# Editing an antibody Fv against ribosomal protein bS18

The target is small ribosomal subunit protein bS18, from the Terrabacteria group: MAGRRFRPRKKVDPFVKDPSKVIDYKDIETLKRFVTDRGKILPRRVTGLNAKHQREVTRAIKRARQVALLPYEEN

The starting Fv, numbered sequentially along its heavy (H:) and light (L:) chains: VH: EVQLVQSGAEVKKPGESLKISCKGSGYTFADYYTGWVRQMPGKGLEWMGVISPSESFIRYSPSFQGQVTISADKSISTAYLQWSSLKASDTAMYYCARGIRDSPYIPLAISLDVWGKGTTVTVSS VL: QSVLTQPPSASGTPGQRVTISCSGSSSNIEYFSVYWYQQLPGTAPKLFIYRNNKRASGVPDRFSGSKSGTSASLAISGLRSEDEADYYCAAADAIDYEYVFGTGTKVTVL

Here is the predicted structure of the unmutated complex.
Amino acid sequence: MAGRRFRPRKKVDPFVKDPSKVIDYKDIETLKRFVTDRGKILPRRVTGLNAKHQREVTRAIKRARQVALLPYEEN
Amino acid sequence: EVQLVQSGAEVKKPGESLKISCKGSGYTFADYYTGWVRQMPGKGLEWMGVISPSESFIRYSPSFQGQVTISADKSISTAYLQWSSLKASDTAMYYCARGIRDSPYIPLAISLDVWGKGTTVTVSS
Amino acid sequence: QSVLTQPPSASGTPGQRVTISCSGSSSNIEYFSVYWYQQLPGTAPKLFIYRNNKRASGVPDRFSGSKSGTSASLAISGLRSEDEADYYCAAADAIDYEYVFGTGTKVTVL
Repeated sequence: MAGRRFRPRKKVDPFVKDPSKVIDYKDIETLKRFVTDRGKILPRRVTGLNAKHQREVTRAIKRARQVALLPYEEN
Repeated sequence: EVQLVQSGAEVKKPGESLKISCKGSGYTFADYYTGWVRQMPGKGLEWMGVISPSESFIRYSPSFQGQVTISADKSISTAYLQWSSLKASDTAMYYCARGIRDSPYIPLAISLDVWGKGTTVTVSS
Repeated sequence: QSVLTQPPSASGTPGQRVTISCSGSSSNIEYFSVYWYQQLPGTAPKLFIYRNNKRASGVPDRFSGSKSGTSASLAISGLRSEDEADYYCAAADAIDYEYVFGTGTKVTVL
């Protein structure tokens, strides 16, 4: 049985797909999609974000950590 | 002791609806994830989705999104998996499992640590 | 990508070491924890390994997990007849945003 799990797919940048979406350091549920299960920020090749959005998401995650909305990464 | 008790085997015809259940006991049901896993005859395990009542969180596998409904009733410590219109291809064993979230960062980092014995669903004309 | 590939079978004699590979990608195994489940014939799966290399309660220390890059491995040292089962790896996947099971490996004790 052919399954979609055998087709390589690149994740679509949601902020390109919908330009009205704002990268918001208070939107924790969205930011969590860009970290590992240990809290490390995912590299761009995994997130599928363009360079601008990767930098903005990184900045938002770091800001969320500083104001205790998101835990720092753990080893 | 922690247990998940699943509803009994089902024999159905294509087009019929079905709701199967998974009752947790021996733990605070609402504080844990409950996941659903399909195993077609002679095949491997397929993750269908997960629900966490206390976190108001439901996540479906993309393969099952729109095909099934996962729900829970905290007052009776029970999770449900339901179909509005069964197909012959829904014939399988369906397991529920308790999930422990082992990451504060992502909800899908889950240990499925206690499993029900499964519900056999047979859909044939 | 949303596929964790395992060999369909592995075998050994009692007392030997058997390893089971689980091949994934950067969207799953490389950056997310790996889990392992044992399924004895005719029974529900049981959690054996979580967070790459931690044994679940009651799991003998002859079972160990590891990962490197996009691959993970379950090792069974001192193979015993009761280890004959299907073994599944699992991990979260960031592209499909799902929990993915591996294709499964049947371990046979000769």

Every structure and outcome here is a computed prediction, with nothing measured in the lab.

## 1. Weaker or stronger: the binder with L:F32I?

Prediction: Weaker. In CDR-L1, L:Phe32 packs against the target's Thr36, Asp37 and Leu42 (target residues carry no prefix). With isoleucine, no reliable binding pose emerges. A flat ring may fit this patch better than a branched side chain. The starting design remains the baseline, the best design so far.

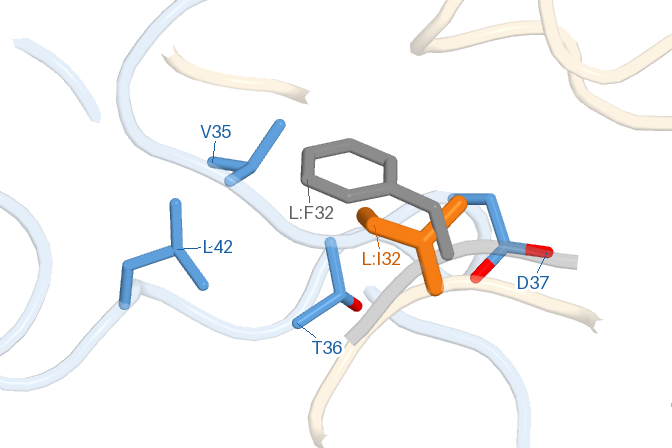
L:F32I near Thr36, Asp37 and Leu42, with the old side chain gray, the new one orange and target residues blue. Throughout, dashed lines are the polar contacts of just the one model drawn; some don't hold up in repeat predictions, and the text doesn't count them.

## 2. Is the H:Y105V variant a downgrade from the baseline?

Prediction: No, an upgrade. In CDR-H3, H:Tyr105 lies against Asp37, Arg38, Gly39, Pro71 and Glu74 and hydrogen-bonds to the Tyr72 backbone. Valine instead packs against Lys32, Val35 and Pro71.

Its neighbors gain too: the H:Asp102 backbone hydrogen-bonds to Arg38, and H:Pro104 meets Pro71 and Glu74. The compact side chain may let the whole loop settle more snugly. This variant becomes the baseline.

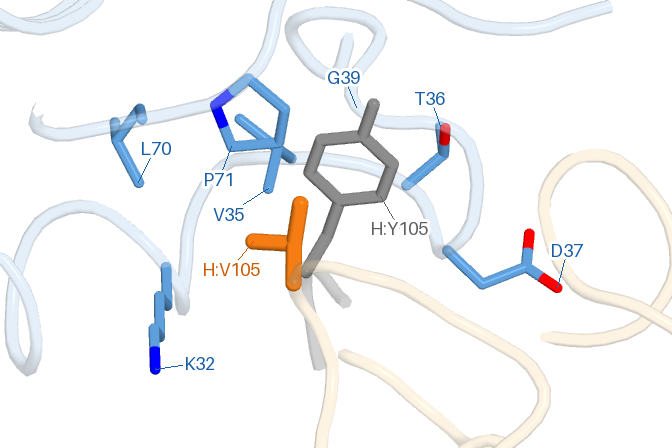
H:Y105V with Lys32, Val35, Asp37 and Pro71.

## 3. Does L:R51M improve on the baseline?

Prediction: No, a step backward. L:Arg51, in CDR-L2, sits close to Arg38, so removing its positive charge might seem helpful. Methionine only grazes Arg38, while L:Tyr31 gains packing against Arg45. These contacts do not explain the decline.

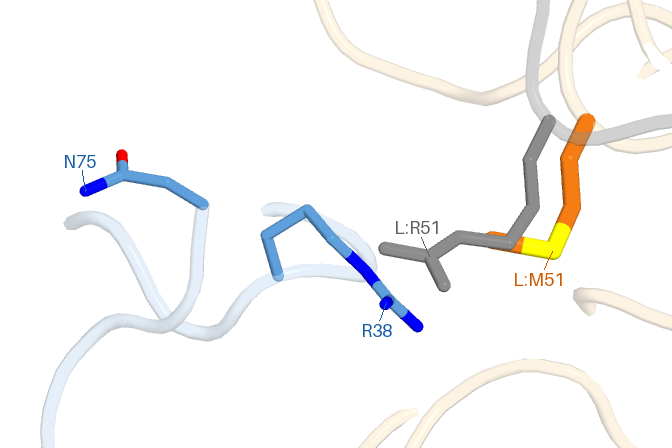
L:R51M with Arg38 and Asn75.

## 4. Would one expect H:I106W/L:Y31W/L:R51D to bind less well?

Prediction: Yes, much weaker binding is expected. In the baseline, H:Ile106 packs against Lys32, Val35, Thr36 and Asp37. L:Tyr31 covers Thr36, Leu42, Pro43 and Val46 and hydrogen-bonds to Arg45.

The variant has no dependable pose. The tryptophans may crowd these sites, outweighing any attraction between L:Asp51 and Arg38, but the edits cannot be judged separately.

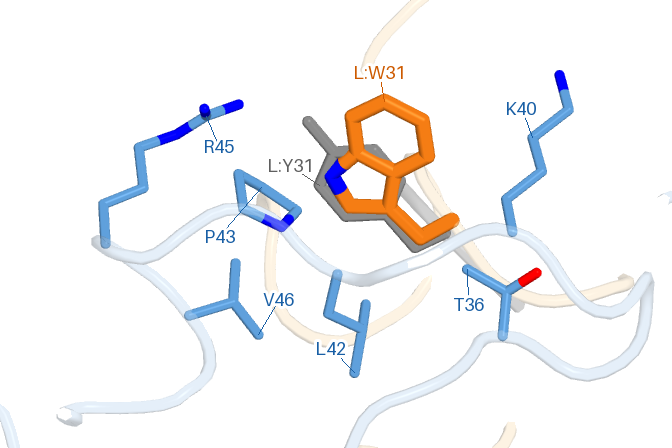
L:Y31W with Thr36, Leu42, Pro43, Arg45 and Val46.

## 5. If we introduce H:V105L/L:S26K/L:Y31D, does binding go down?

Prediction: Yes, it drops sharply, and the pose becomes uncertain. Leucine enlarges the side chain facing Lys32, Val35 and Pro71. Lysine puts a positive charge where L:Ser26 brushes Arg45 and Val46. Aspartate replaces the L:Tyr31 ring with a charge on a largely nonpolar patch. Any of these could contribute.

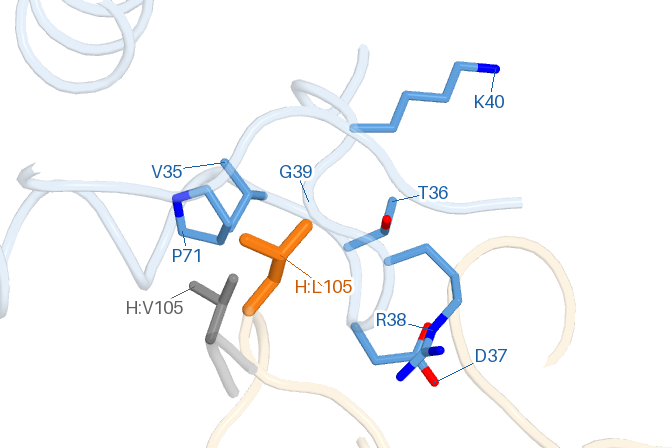
H:V105L laid onto the earlier design's pose, with Val35, Asp37 and Pro71.

## 6. Weaker or stronger: the binder with H:S103N/H:I106T/L:F32L?

Prediction: Much weaker. All three original residues touch Asp37, and H:Ser103 also hydrogen-bonds to its backbone. No convincing pose survives their replacement. A longer polar group, a smaller nonpolar surface and a missing ring may together spoil the fit around this aspartate.

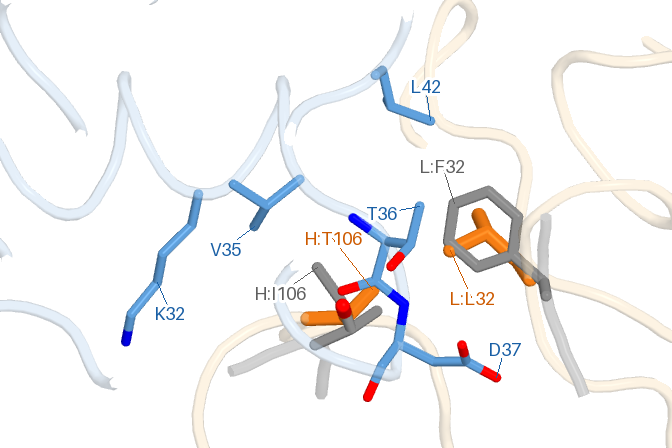
H:I106T/L:F32L with Lys32, Thr36, Asp37 and Leu42.

## 7. Should H:A109Y/L:I95H/L:Y97E count as a downgrade?

Prediction: Yes, a large one. H:Ala109 rests against Asp37, while in CDR-L3, L:Ile95 packs against Arg9 and Lys11, and L:Tyr97 against Arg33. The variant cannot be placed with confidence.

Arginine and lysine offer long carbon stems for packing, which histidine and glutamate may use poorly. Tyrosine may also be too bulky beside Asp37.

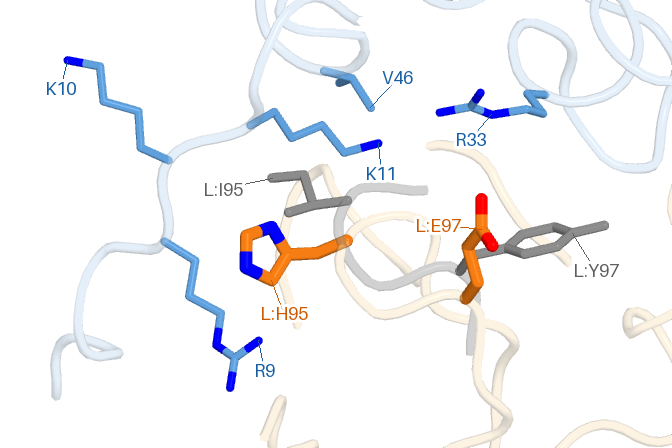
L:I95H/L:Y97E with Arg9, Lys11 and Arg33.

## 8. Is H:D102S/H:S103H/L:Y31F an improvement?

Prediction: No, a step backward. L:Phe31 keeps the tyrosine's packing but lacks the hydroxyl to bond with Arg45. H:Ser102 loses the backbone hydrogen bond to Arg38 and only skims Asp37 and Glu74. H:His103 leaves Asp37 for Pro71.

H:Pro104 also loses Pro71 and Glu74, although H:Pro107 gains Lys32. The lost hydrogen bonds plausibly cost more than the new packing returns.

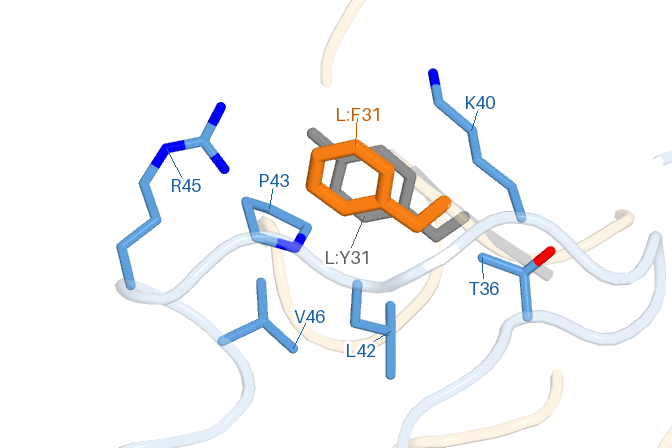
L:Y31F with Thr36, Leu42, Pro43, Arg45 and Val46.

## 9. Would one anticipate weaker binding with L:F32W?

Prediction: Yes, far weaker. The phenylalanine's packing against Thr36, Asp37 and Leu42 gives way to an unresolved pose. Since isoleucine also does worse here, the site seems to need a particular size and shape, beyond being hydrophobic or aromatic.

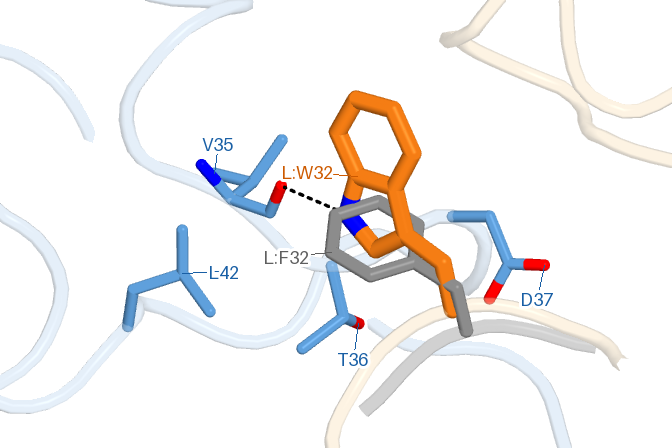
L:F32W with Thr36, Asp37 and Leu42.

## 10. Does binding go down with H:D102Y/L:S26I/L:S27M?

Prediction: Yes, it drops. The two CDR-L1 serines hardly reach the target, whereas L:Ile26 packs against Arg45 and Val46, and L:Met27 against Val46.

However, the pose shifts. H:Tyr102 loses the backbone bond to Arg38 and just brushes Glu74, and H:Ser103 lets go of Asp37. New packing against Leu70, Lys32 and Arg38 apparently does not make up for those anchors.

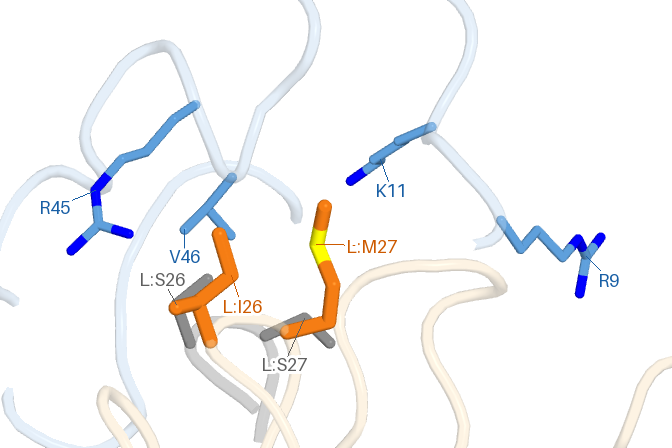
L:S26I/L:S27M with Arg9, Arg45 and Val46.

## 11. Weaker or stronger: the binder with H:S103D?

Prediction: Much weaker, with no trustworthy pose. Serine fits against Asp37 and hydrogen-bonds to its backbone. Aspartate is larger, normally cannot donate a side-chain hydrogen bond, and brings negative charge beside an acid. Each could hurt, even on a target rich in arginine and lysine.

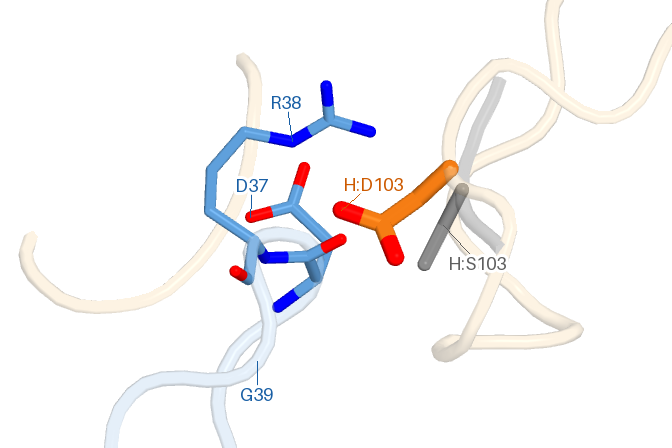
H:S103D laid onto the earlier design's pose, with Asp37, Arg38 and Gly39.

## 12. Is L:F32I a downgrade now that the baseline carries H:Y105V?

Prediction: Yes, a large downgrade. L:Phe32 still packs against Thr36, Asp37 and Leu42 in this baseline, and isoleucine again leaves the pose in doubt. The improved heavy-chain loop does not appear to make the ring dispensable.

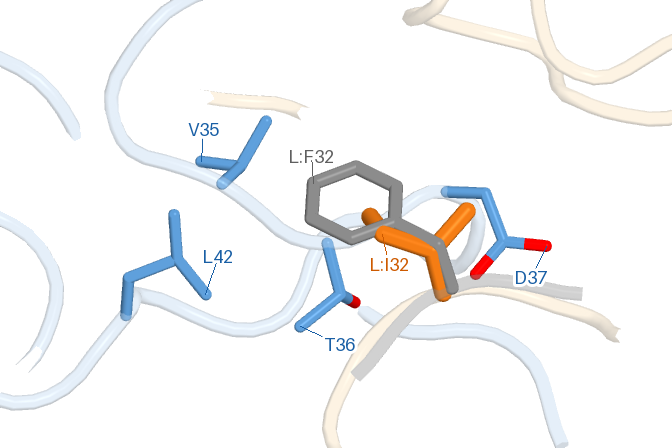
L:F32I with Val35, Thr36, Asp37 and Leu42.

## 13. Does L:I95L/L:D96Y/L:Y97F improve on the baseline?

Prediction: No, a big step backward. L:Leu95 keeps Lys11 but gives up Arg9, which L:Tyr96 picks up where aspartate had no stable contact. L:Phe97 scarcely reaches Arg33, and the L:Ala94 backbone loses its hydrogen bond to Lys11. Even conservative-looking edits, taken together, seem to unseat CDR-L3.

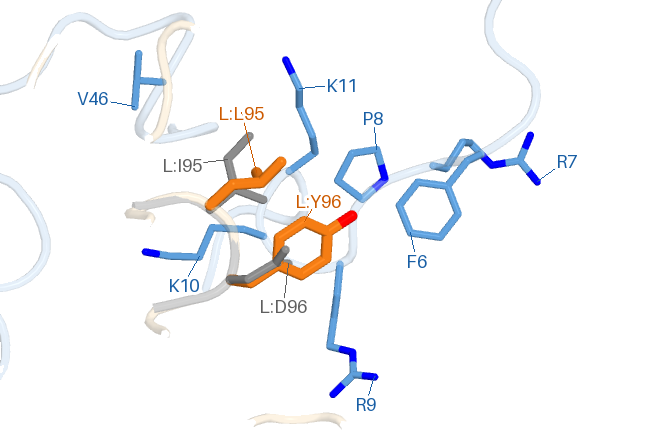
L:I95L/L:D96Y with Arg7, Arg9 and Lys11.

## 14. Would one expect L:S27T/L:Y31G/L:Y97F to bind less well?

Prediction: Yes, much less well, and no clear pose forms. L:Ser27 makes only glancing contact with Arg9 and Val46, and phenylalanine retains the ring that faces Arg33. Glycine removes all of L:Tyr31's side-chain packing and its bond to Arg45, making it the likeliest cause, though it is not tested alone.

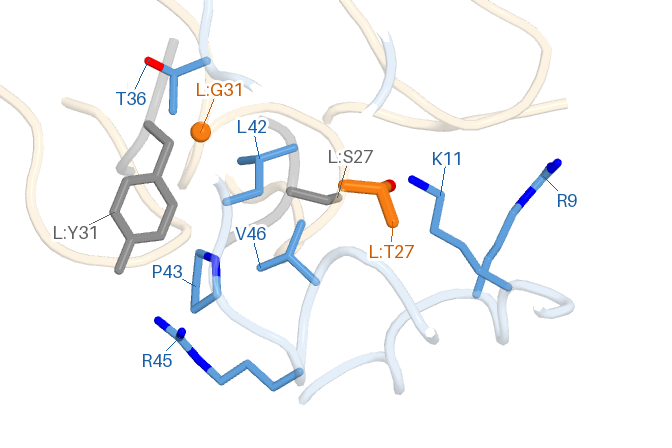
L:Y31G/L:S27T with Arg9, Leu42, Pro43, Arg45 and Val46.

## 15. If we introduce H:S103Y/L:D96N/L:E98L, does binding fall?

Prediction: Yes, steeply, leaving the pose undetermined. Tyrosine may be too large for the serine's place against Asp37. L:Asp96 and L:Glu98 have no lasting target contacts in this baseline, but removing their charges could still weaken attraction to a basic protein.

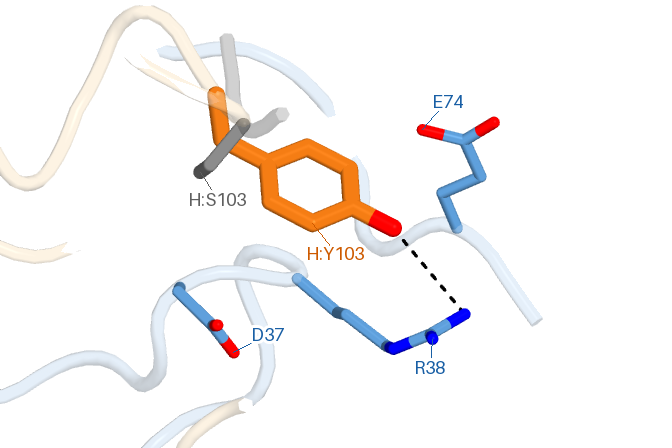
H:S103Y with Asp37, Arg38 and Glu74.

## 16. Weaker or stronger: the binder with H:S52N/L:S27Y/L:A92L?

Prediction: Stronger. Where L:Ser27 only grazes Arg9 and Val46, tyrosine packs against Lys10, Lys11 and Val46 and hydrogen-bonds to the Lys11 backbone. Its ring and hydroxyl suit a site offering both carbon surface and a polar backbone.

H:52, in CDR-H2, and L:92, in CDR-L3, make no consistent target contact before or after. The tyrosine is the most visible explanation, but indirect effects from the other edits remain possible. All three enter the baseline.

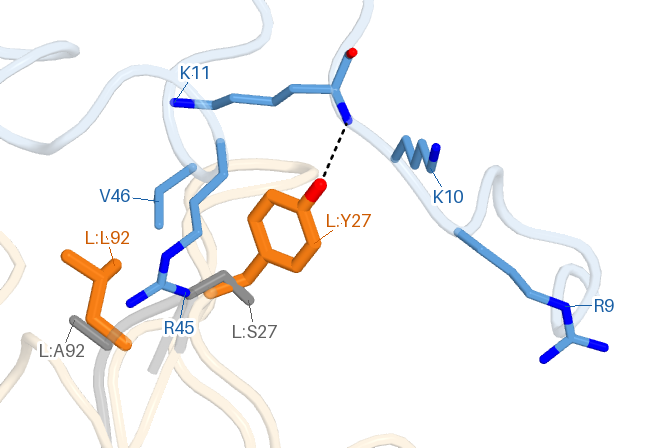
L:S27Y/L:A92L with Lys10, Lys11 and Val46.

## 17. Should L:R51K be considered a downgrade?

Prediction: Yes, a downgrade. In this baseline, L:Arg51 still lies near Arg38 but also hydrogen-bonds to the Asn75 backbone. Lysine keeps the charge yet holds no steady contact.

Elsewhere, H:Asp102 loses its bond to Arg38, H:Ile106 and L:Tyr27 lose some packing, and H:Arg59 approaches the like-charged Arg33. As with methionine, the result suggests that arginine's reach and shape matter here.

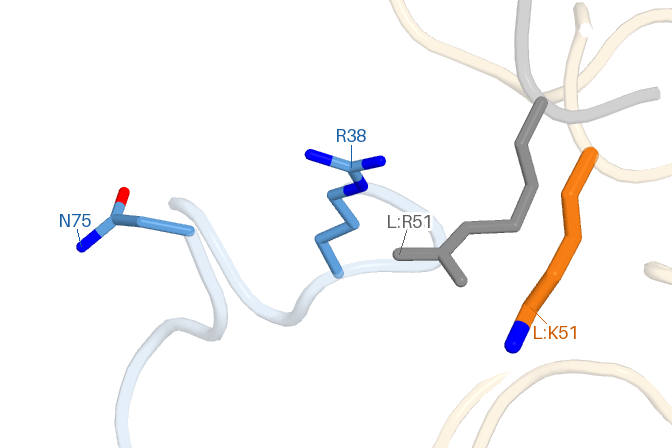
L:R51K with Arg38 and Asn75.

## 18. Is L:S33R/L:R51L/L:E98V an improvement?

Prediction: No, a large step backward. In CDR-L1, L:Ser33 hydrogen-bonds to Asp37 through both backbone and side chain. Arginine keeps the backbone bond and adds packing, but loses the side-chain bond and brings positive charge near Arg38.

L:Leu51 gives up Asn75, and L:Val98 loses the salt bridge that glutamate makes with Arg7 in this baseline. The L:Asp96 bridge to Arg7 and the H:Asp102 bond to Arg38 also vanish. These polar losses probably add up.

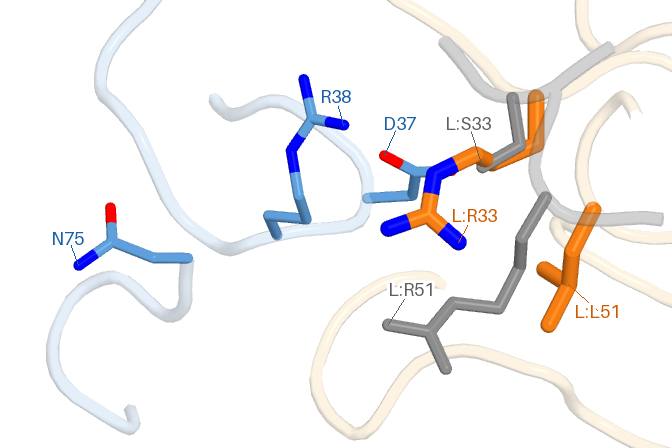
L:S33R/L:R51L with Asp37, Arg38 and Asn75.

## What the predictions favor

The best design is variant 16, carrying H:S52N/H:Y105V/L:S27Y/L:A92L: VH: EVQLVQSGAEVKKPGESLKISCKGSGYTFADYYTGWVRQMPGKGLEWMGVINPSESFIRYSPSFQGQVTISADKSISTAYLQWSSLKASDTAMYYCARGIRDSPVIPLAISLDVWGKGTTVTVSS VL: QSVLTQPPSASGTPGQRVTISCSGSSYNIEYFSVYWYQQLPGTAPKLFIYRNNKRASGVPDRFSGSKSGTSASLAISGLRSEDEADYYCAALDAIDYEYVFGTGTKVTVL

It is predicted to bind far better than the starting design, with moderate confidence in the modelled interface.

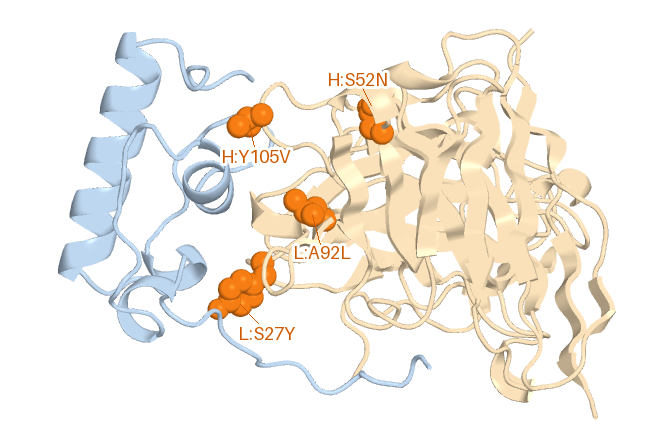
The final complex, with the target pale blue, the binder pale orange and side chains that differ from the start as orange spheres.

The predictions favor a close fit around the target's Asp37, with small hydrogen-bonding serines at H:103 and L:33 and packing from L:Phe32, H:Ile106 and H:Ala109. Nearby, compact H:Val105 suits Lys32, Val35 and Pro71, while the H:Asp102 backbone holds Arg38.

The basic side chains appear to welcome both packing and complementary charge. L:Tyr31 covers the Leu42, Pro43 and Val46 patch and bonds to Arg45, while L:Tyr27, L:Ile95 and L:Tyr97 lie against Lys11, Arg9 and Arg33, respectively. L:Glu30 pairs with Arg45, and L:Asp96 and L:Glu98 with Arg7, though none of these positions is tested alone.

The clearest things to avoid are isoleucine or tryptophan at L:32, an acid at H:103, and replacing L:Arg51, despite its like-charged neighbor. The combined edits also caution against trading established hydrogen bonds for extra packing.